A small protein with an exposed, largely polar surface poses a hard chemical problem: a binder must make up for the water it displaces with well-placed hydrogen bonds, charge pairs and close packing. The target here is such a protein, the copper chaperone CopZ from Halanaerobiales.

Target sequence: MEKIKLYLEELSCPDCANKIEQVLNKTEGVKKADVHYTTSKANVEYDPEKIEISGLKKAVAKTGYKVEKTK

The starting design is a minibinder of 79 residues: SPGKSAEEQKEAVAKALDAYVIDLMKKDKSKKARRKIKMIMRIARRVDEADDANAMTAVRMFEKAGDHDAAAVVRRDVL

This is the structural model for those sequences.
């Protein structure tokens, strides 16, 4: 398992954060995702053998938001 | 400022500020509340980027939710 922080473009509302969180948590290879509305950041724990960072970015993109940076 | 510990502190403060804003949105839909929310959003971003023990744990979580103008806008613009 690895942990990564996703820096998101500014979220417009809490429902947007919840939506991203739900999508990430339903993504295969993601063990846990916490998305914070006030800072527009996500903390993701994932299995690098099942999903790559690009896959996490694609999952977020399904909601209409972009990942601007990762750490 | 410690690395890992500082990051964990930022996470805890971010969670607390999320909850505060969401609760405020549920309780009050007035223009006054929206202005308060915008201020708190600005504070949250600044606190998340600051080094000063997450702006004194967001000034003791806005002086234990008495808010006091978002703890004097985190002691005048994030310590």

All structures and binding outcomes described here come from computational prediction, and none has been measured. Replacements always refer to the binder, and each variant is built on and compared with the best design so far.

## Variant 1

Q: E7S removes a negative charge from the binder's first helix, while D18E lengthens another acidic side chain there. What happens?

A: The pair comes out behind in the prediction. Neither it nor the starting design can be placed reliably on the target, so contacts cannot explain the difference.

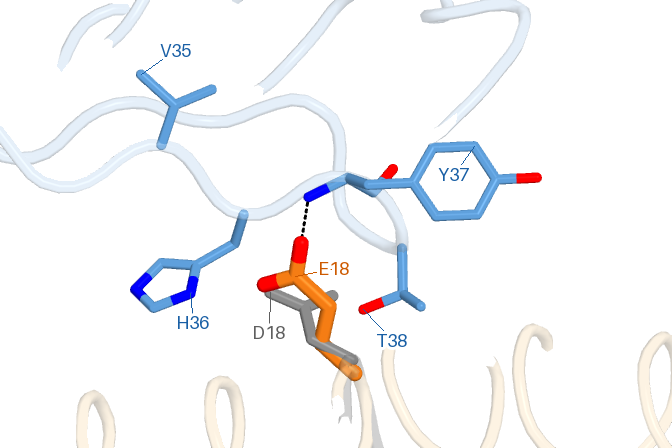
D18E near target His36, Tyr37 and Thr38, with the old side chain in gray, the new one in orange and the target's residues in blue. These views use one predicted model apiece and draw its polar contacts as dashes; a bond that most other predictions lack is treated as absent in the text.

## Variant 2

Q: How does the binder respond to V21W in the first helix together with R45H in the second?

A: The combination is predicted to be harmful. Tryptophan adds considerable bulk and histidine gives up most of arginine's charge, but the docking remains uncertain and neither replacement can be singled out.

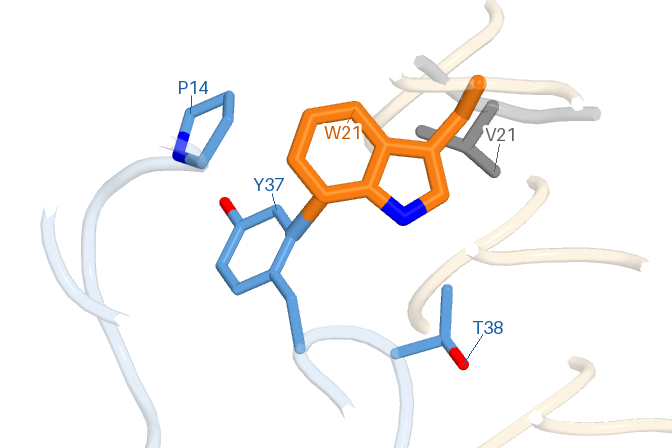
V21W beside target Pro14, Tyr37 and Thr38.

## Variant 3

Q: A12E exchanges a methyl group for an acidic side chain in the first helix. Does it matter?

A: It is predicted to be harmless, leaving the design about level. No dependable binding arrangement emerges, and the starting design remains the best so far.

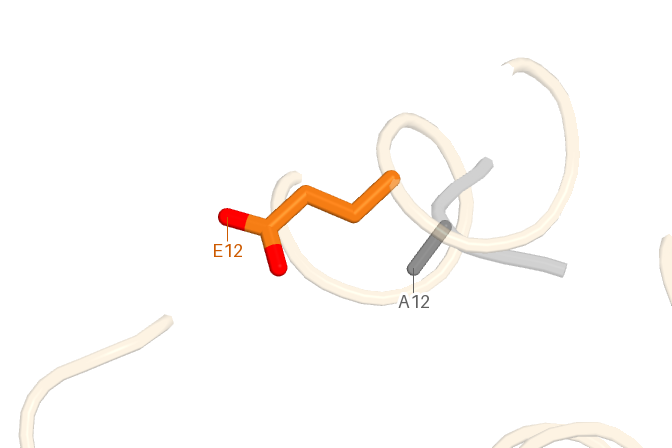
A12E, with no target residue near enough to draw.

## Variant 4

Q: What follows from making K15L and I22G together in the first helix?

A: The modelled interface deteriorates. Leucine removes a charge, and glycine both removes a hydrophobic side chain and tends to loosen helices. Without a trustworthy placement, these are only possible causes.

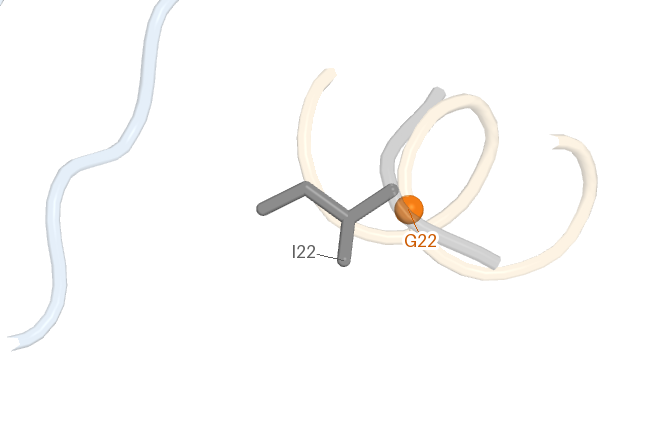
I22G, with the old binder superimposed on the new pose and no target residue close enough to show.

## Variant 5

Q: D18Q puts a longer, neutral amide in place of a first-helix carboxylate. How does it fare?

A: It falls behind in the prediction. This suggests that aspartate's charge or short reach is useful here, although the complex is too uncertain to say why.

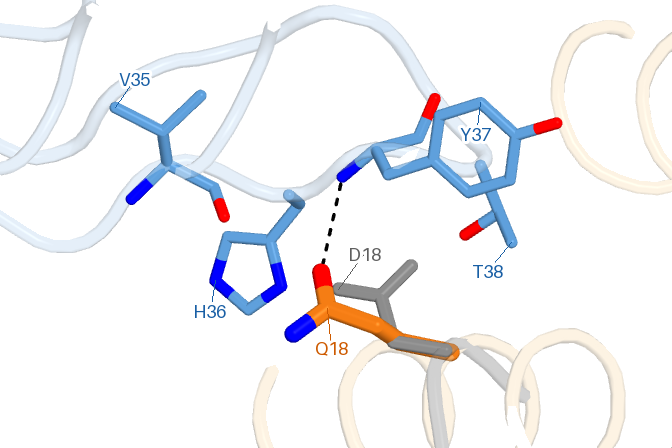
D18Q alongside target Val35, His36, Tyr37 and Thr38.

## Variant 6

Q: What is the effect of M25Q, which makes a first-helix side chain polar while roughly keeping its size?

A: The replacement is predicted to be harmful. The position may prefer a hydrophobic residue, but neither design docks clearly enough to confirm that.

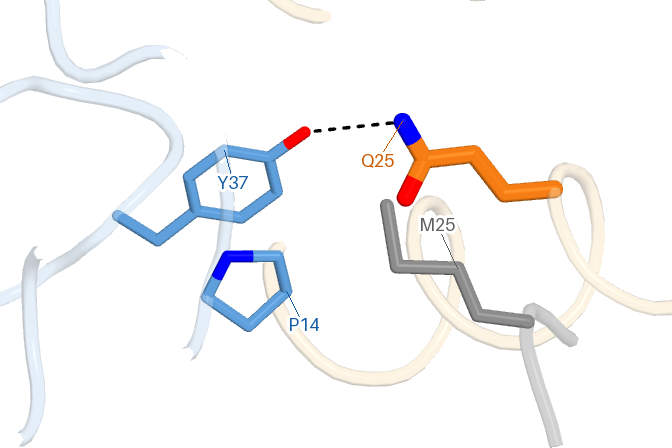
M25Q next to target Pro14 and Tyr37.

## Variant 7

Q: V21K adds a positive charge to the first helix, and D48P puts proline in the second. What results?

A: The variant comes out behind in the prediction, with its position on the target unresolved. Proline lacks the backbone hydrogen that helps hold a helix together, a plausible cost that cannot be separated from the effect of the lysine.

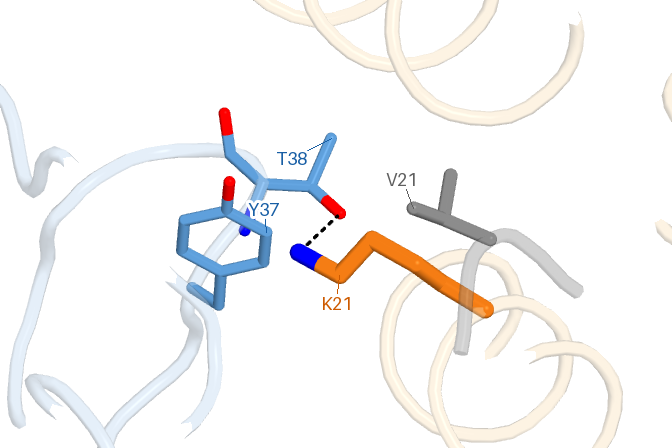
V21K near target Tyr37 and Thr38.

## Variant 8

Q: R45E reverses a charge in the second helix. How does the interface respond?

A: The modelled interface improves, making this the best design so far. The binder now takes up a credible position, with its Glu45 forming a salt bridge to target Lys41. That attraction may help settle the docking in this particular sequence.

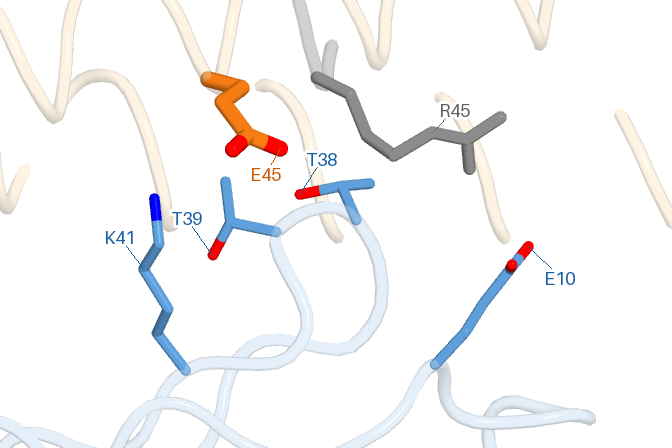
R45E among target Glu10, Thr38, Thr39 and Lys41.

## Variant 9

Q: One helical turn further along, what does D48A do?

A: It is predicted to be very harmful. Binder Asp48 makes salt bridges with target Lys5 and Lys41 and rests against the latter. Alanine cannot pair with these strand lysines, and the docking becomes uncertain again, which suggests that the carboxylate acts as an anchor.

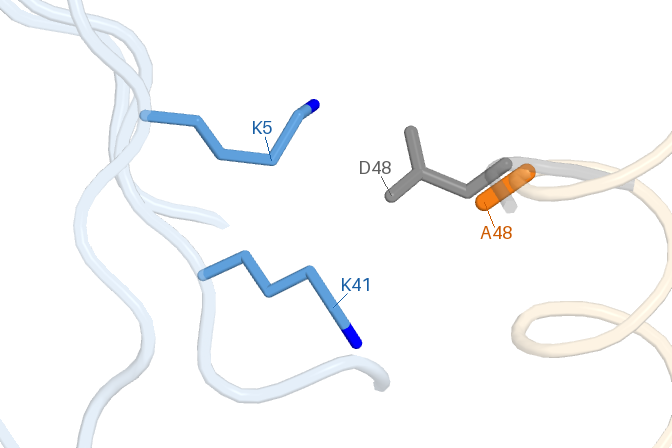
D48A facing target Lys5 and Lys41.

## Variant 10

Q: E49D shortens a second-helix acid by one methylene group. What is the outcome?

A: It comes out ahead in the prediction and is carried forward with R45E. Binder Asp49 keeps the salt bridge that glutamate makes to target Lys41, while binder Glu45 loses its own. The neighbouring acids may compete for that lysine, but the contacts do not clearly explain the gain.

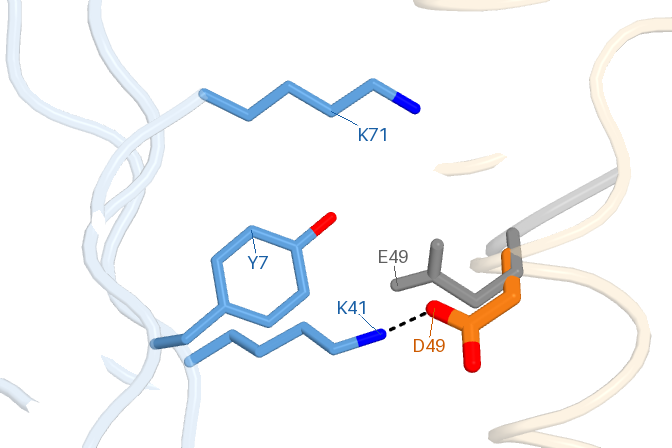
E49D with target Tyr7, Lys41 and Lys71.

## Variant 11

Q: E45R restores the original arginine, and D67E lengthens an acid in a binder loop. How does the pair fare?

A: Together they are predicted to be helpful, and both are kept. Binder Glu45 only grazes target Thr39 and Lys41, whereas Arg45 lies against Thr39. Elsewhere, binder Asp18 gains a hydrogen bond to target His36, and binder Asp48 settles against target Lys41. Binder position 67 has no lasting contact with either side chain. The fit appears closer along both helices, but the credit cannot be divided.

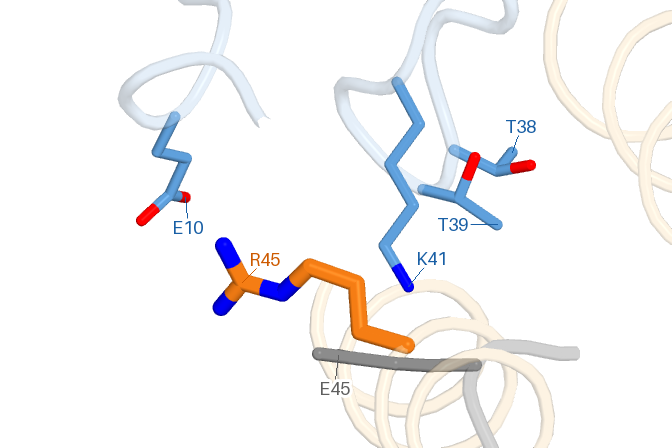
E45R near target Glu10, Thr38, Thr39 and Lys41.

## Variant 12

Q: I22V and R45V place a smaller side chain in each helix. What does that do?

A: The modelled interface deteriorates sharply. Binder Val22 still meets target Pro14, and binder Val45 still meets target Thr39, but the salt bridge from binder Asp51 to target Lys71 disappears. The shorter side chains may alter how the binder sits, though the contacts account poorly for so large a loss.

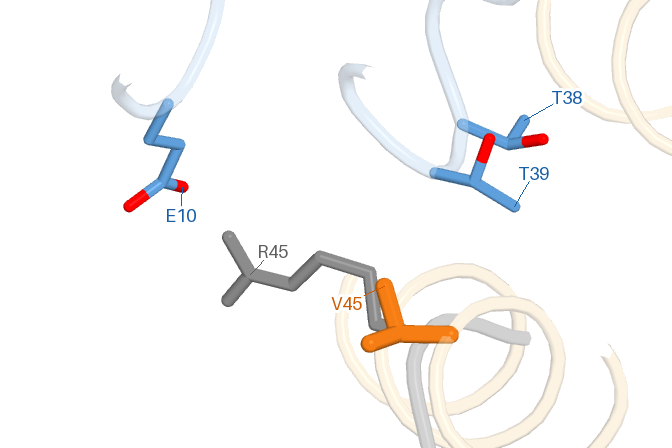
R45V beside target Glu10, Thr38 and Thr39.

## Variant 13

Q: What happens when D18Y and D49Q remove a negative charge from each helix?

A: The variant trails in the prediction. Binder Asp18 hydrogen-bonds to target His36 and Thr38 and to the backbone of Tyr37 and Thr38. Tyrosine trades this network for packing against target Tyr37, and binder Glu11 and Ala14 stop packing against target His36. Binder Gln49 lies against target Tyr7, giving up the salt bridge to target Lys41, which binder Glu11 picks up. The lost hydrogen bonds are a likely cost, although either replacement could contribute.

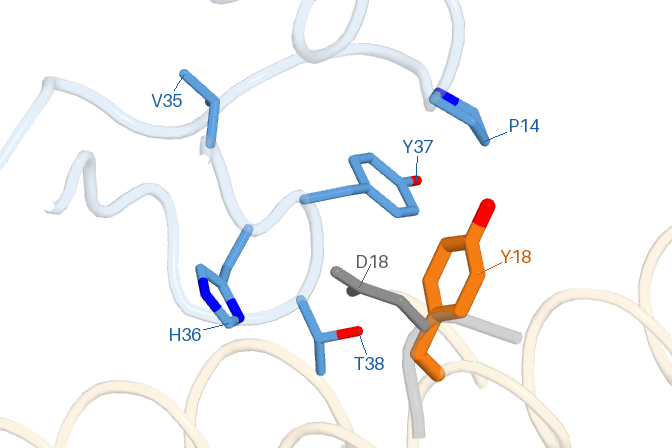
D18Y with target Pro14, His36, Tyr37 and Thr38.

## Variant 14

Q: Does P2S, in the loop at the binder's amino terminus, make a difference?

A: It is predicted to be harmful. Neither proline nor serine holds a contact with the target. Binder Glu11 even moves away from the like-charged target Asp34, so the contacts leave this result unexplained.

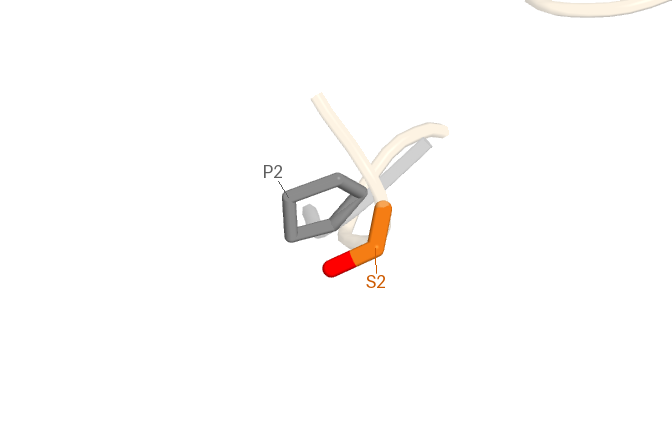
P2S, with the old binder overlaid on the new pose and no target residue within drawing distance.

## Variant 15

Q: M41Y swaps a flexible side chain in the second helix for an aromatic one. How does it fare?

A: It comes out far behind in the prediction. Binder Met41 nestles against Tyr37 and Thr38 in a target loop. Tyrosine keeps the contact with target Thr38 but leaves Tyr37 for Glu10. Methionine can probably mould itself to this loop in a way that a rigid ring cannot.

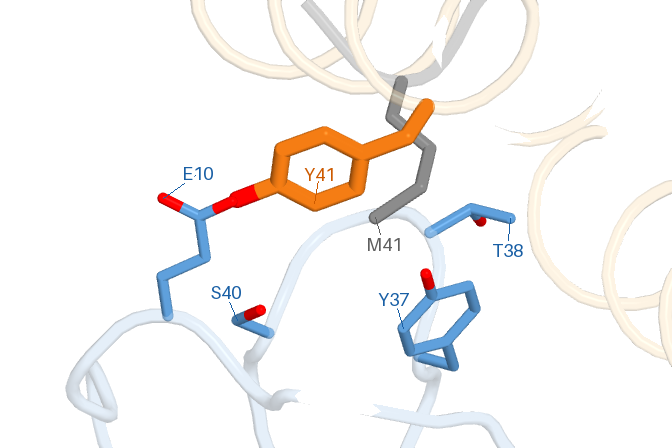
M41Y among target Glu10, Tyr37, Thr38 and Ser40.

## Variant 16

Q: E11K and D18F replace two first-helix acids with a base and an aromatic residue. What results?

A: The modelled interface deteriorates. Binder Glu11, despite lying near target Asp34, hydrogen-bonds to target His36 and Asn43, whereas lysine finds no stable partner. Binder Phe18 touches target Tyr37 but cannot make aspartate's hydrogen bonds. The binder also loses the Glu7 salt bridge to target Lys5 and the packing of Ala14 and Val21 against target His36 and Tyr37, respectively. A new salt bridge from binder Arg42 to target Glu10 apparently does not compensate.

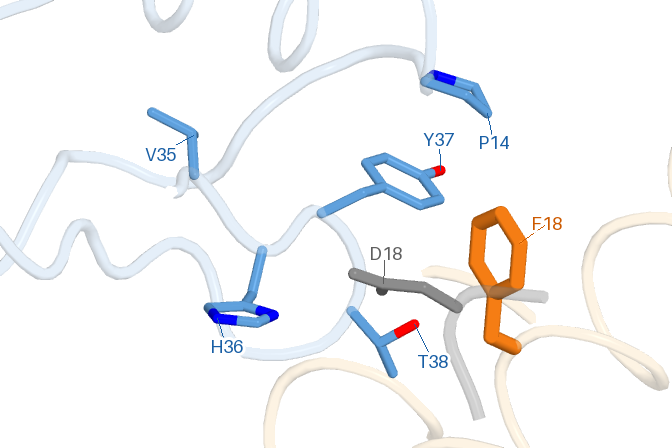
D18F near target Pro14, His36, Tyr37 and Thr38.

## Variant 17

Q: What does R45H do on its own in the second helix?

A: It is predicted to be harmless but brings no clear gain, so arginine stays. Histidine preserves the packing against target Thr39 and adds a hydrogen bond to the backbone of target Thr38. A full positive charge therefore seems dispensable here.

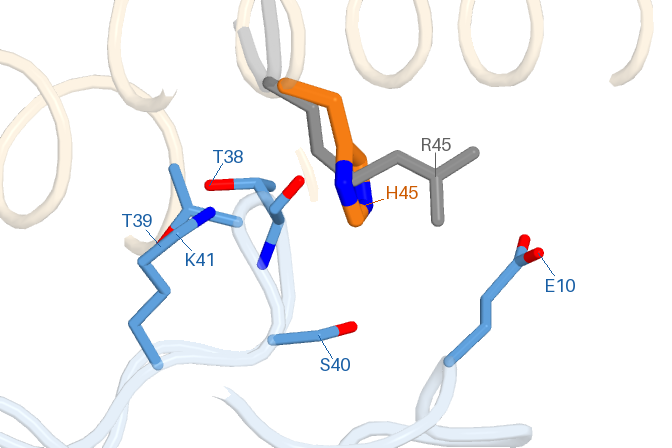
R45H alongside target Thr38, Thr39, Ser40 and Lys41.

## Variant 18

Q: How does R45E fare now that the binder carries Asp49 and Glu67?

A: This time it comes out behind in the prediction. Arginine's packing against target Thr39 gives way to glancing contact with Thr39 and Lys41, without the salt bridge seen in variant 8. Glutamate's value here seems to depend on whether the rest of the binder lets it pair with that lysine.

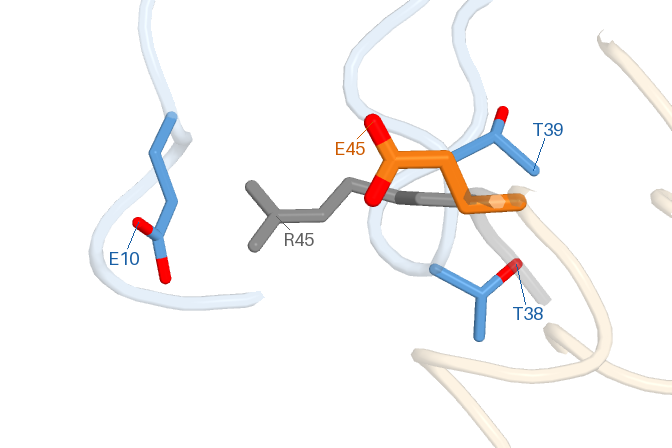
R45E next to target Glu10, Thr38 and Thr39.

## Variant 19

Q: A12E adds an acid to the first helix, and D49E restores the longer acid in the second. What is the outcome?

A: The modelled interface improves greatly, and both replacements are kept. Binder residue 49 leaves target Lys41 to lie against Tyr7 and form a backbone hydrogen bond with Lys71. New salt bridges join binder Glu11 to target Lys41 and binder Arg42 to target Glu10, and binder Arg45 reaches target Tyr7. In exchange, binder Val21 parts from target Thr38, and binder Asp48 loses its bridge to target Lys5.

Binder residue 12 has no persistent contact before or after. Since A12E alone is neutral in variant 3 and aspartate is preferred at position 49 in variant 10, the gain probably depends on the combination and its surroundings.

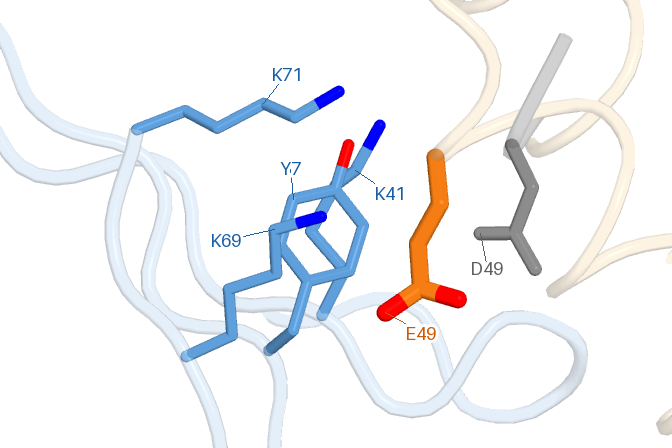
D49E with target Tyr7, Lys41, Lys69 and Lys71.

## What the target wants

The best design overall is variant 19: SPGKSAEEQKEEVAKALDAYVIDLMKKDKSKKARRKIKMIMRIARRVDEADDANAMTAVRMFEKAGEHDAAAVVRRDVL

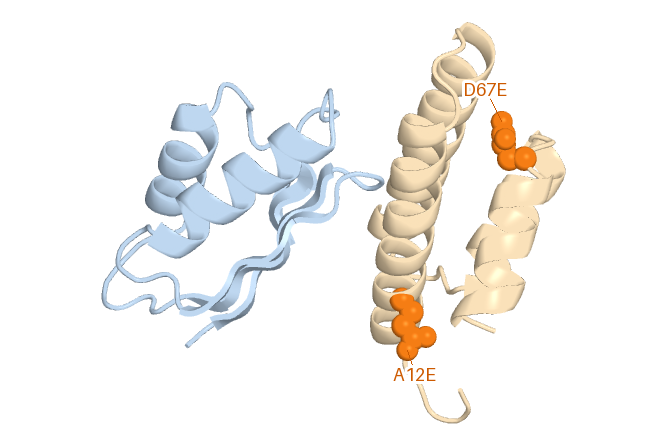
The final complex, with the target in pale blue, the binder in pale orange and the side chains that differ from the start as orange spheres.

This design comes out far ahead of the start in the prediction, with a confidently modelled interface. Yet binder positions 45 and 49 have returned to their original residues, leaving only A12E and D67E. Neither steadily touches the target, so their influence is presumably indirect, and the contacts do not explain it.

On the binder's first helix, the predictions favor a short carboxylate at position 18 to hydrogen-bond with the target from His36 to Thr38. In the final model, binder Glu11 engages target His36, Lys41 and Asn43, and binder Glu7 pairs with target Lys5. Nearby, the binder's hydrophobic Val21, Ile22, Met25 and Met41 cover target Pro14 and Tyr37, with flexible methionine strongly preferred to tyrosine at position 41.

On the second helix, the predictions favor an acid at position 48, facing target Lys41, and a sizeable polar residue at position 45, arginine or histidine, against target Thr39. Binder Glu49 rests on target Tyr7, while binder Arg42 and the loop residue Asp51 pair with target Glu10 and Lys71, respectively.

The predictions argue most clearly against alanine at binder position 48 and tyrosine at 41. Designs that replace Asp18, put glutamine at 25, or shrink 22 and 45 together also fall behind. Choices at binder positions 45 and 49 depend on the surrounding sequence and are worth rechecking whenever it changes.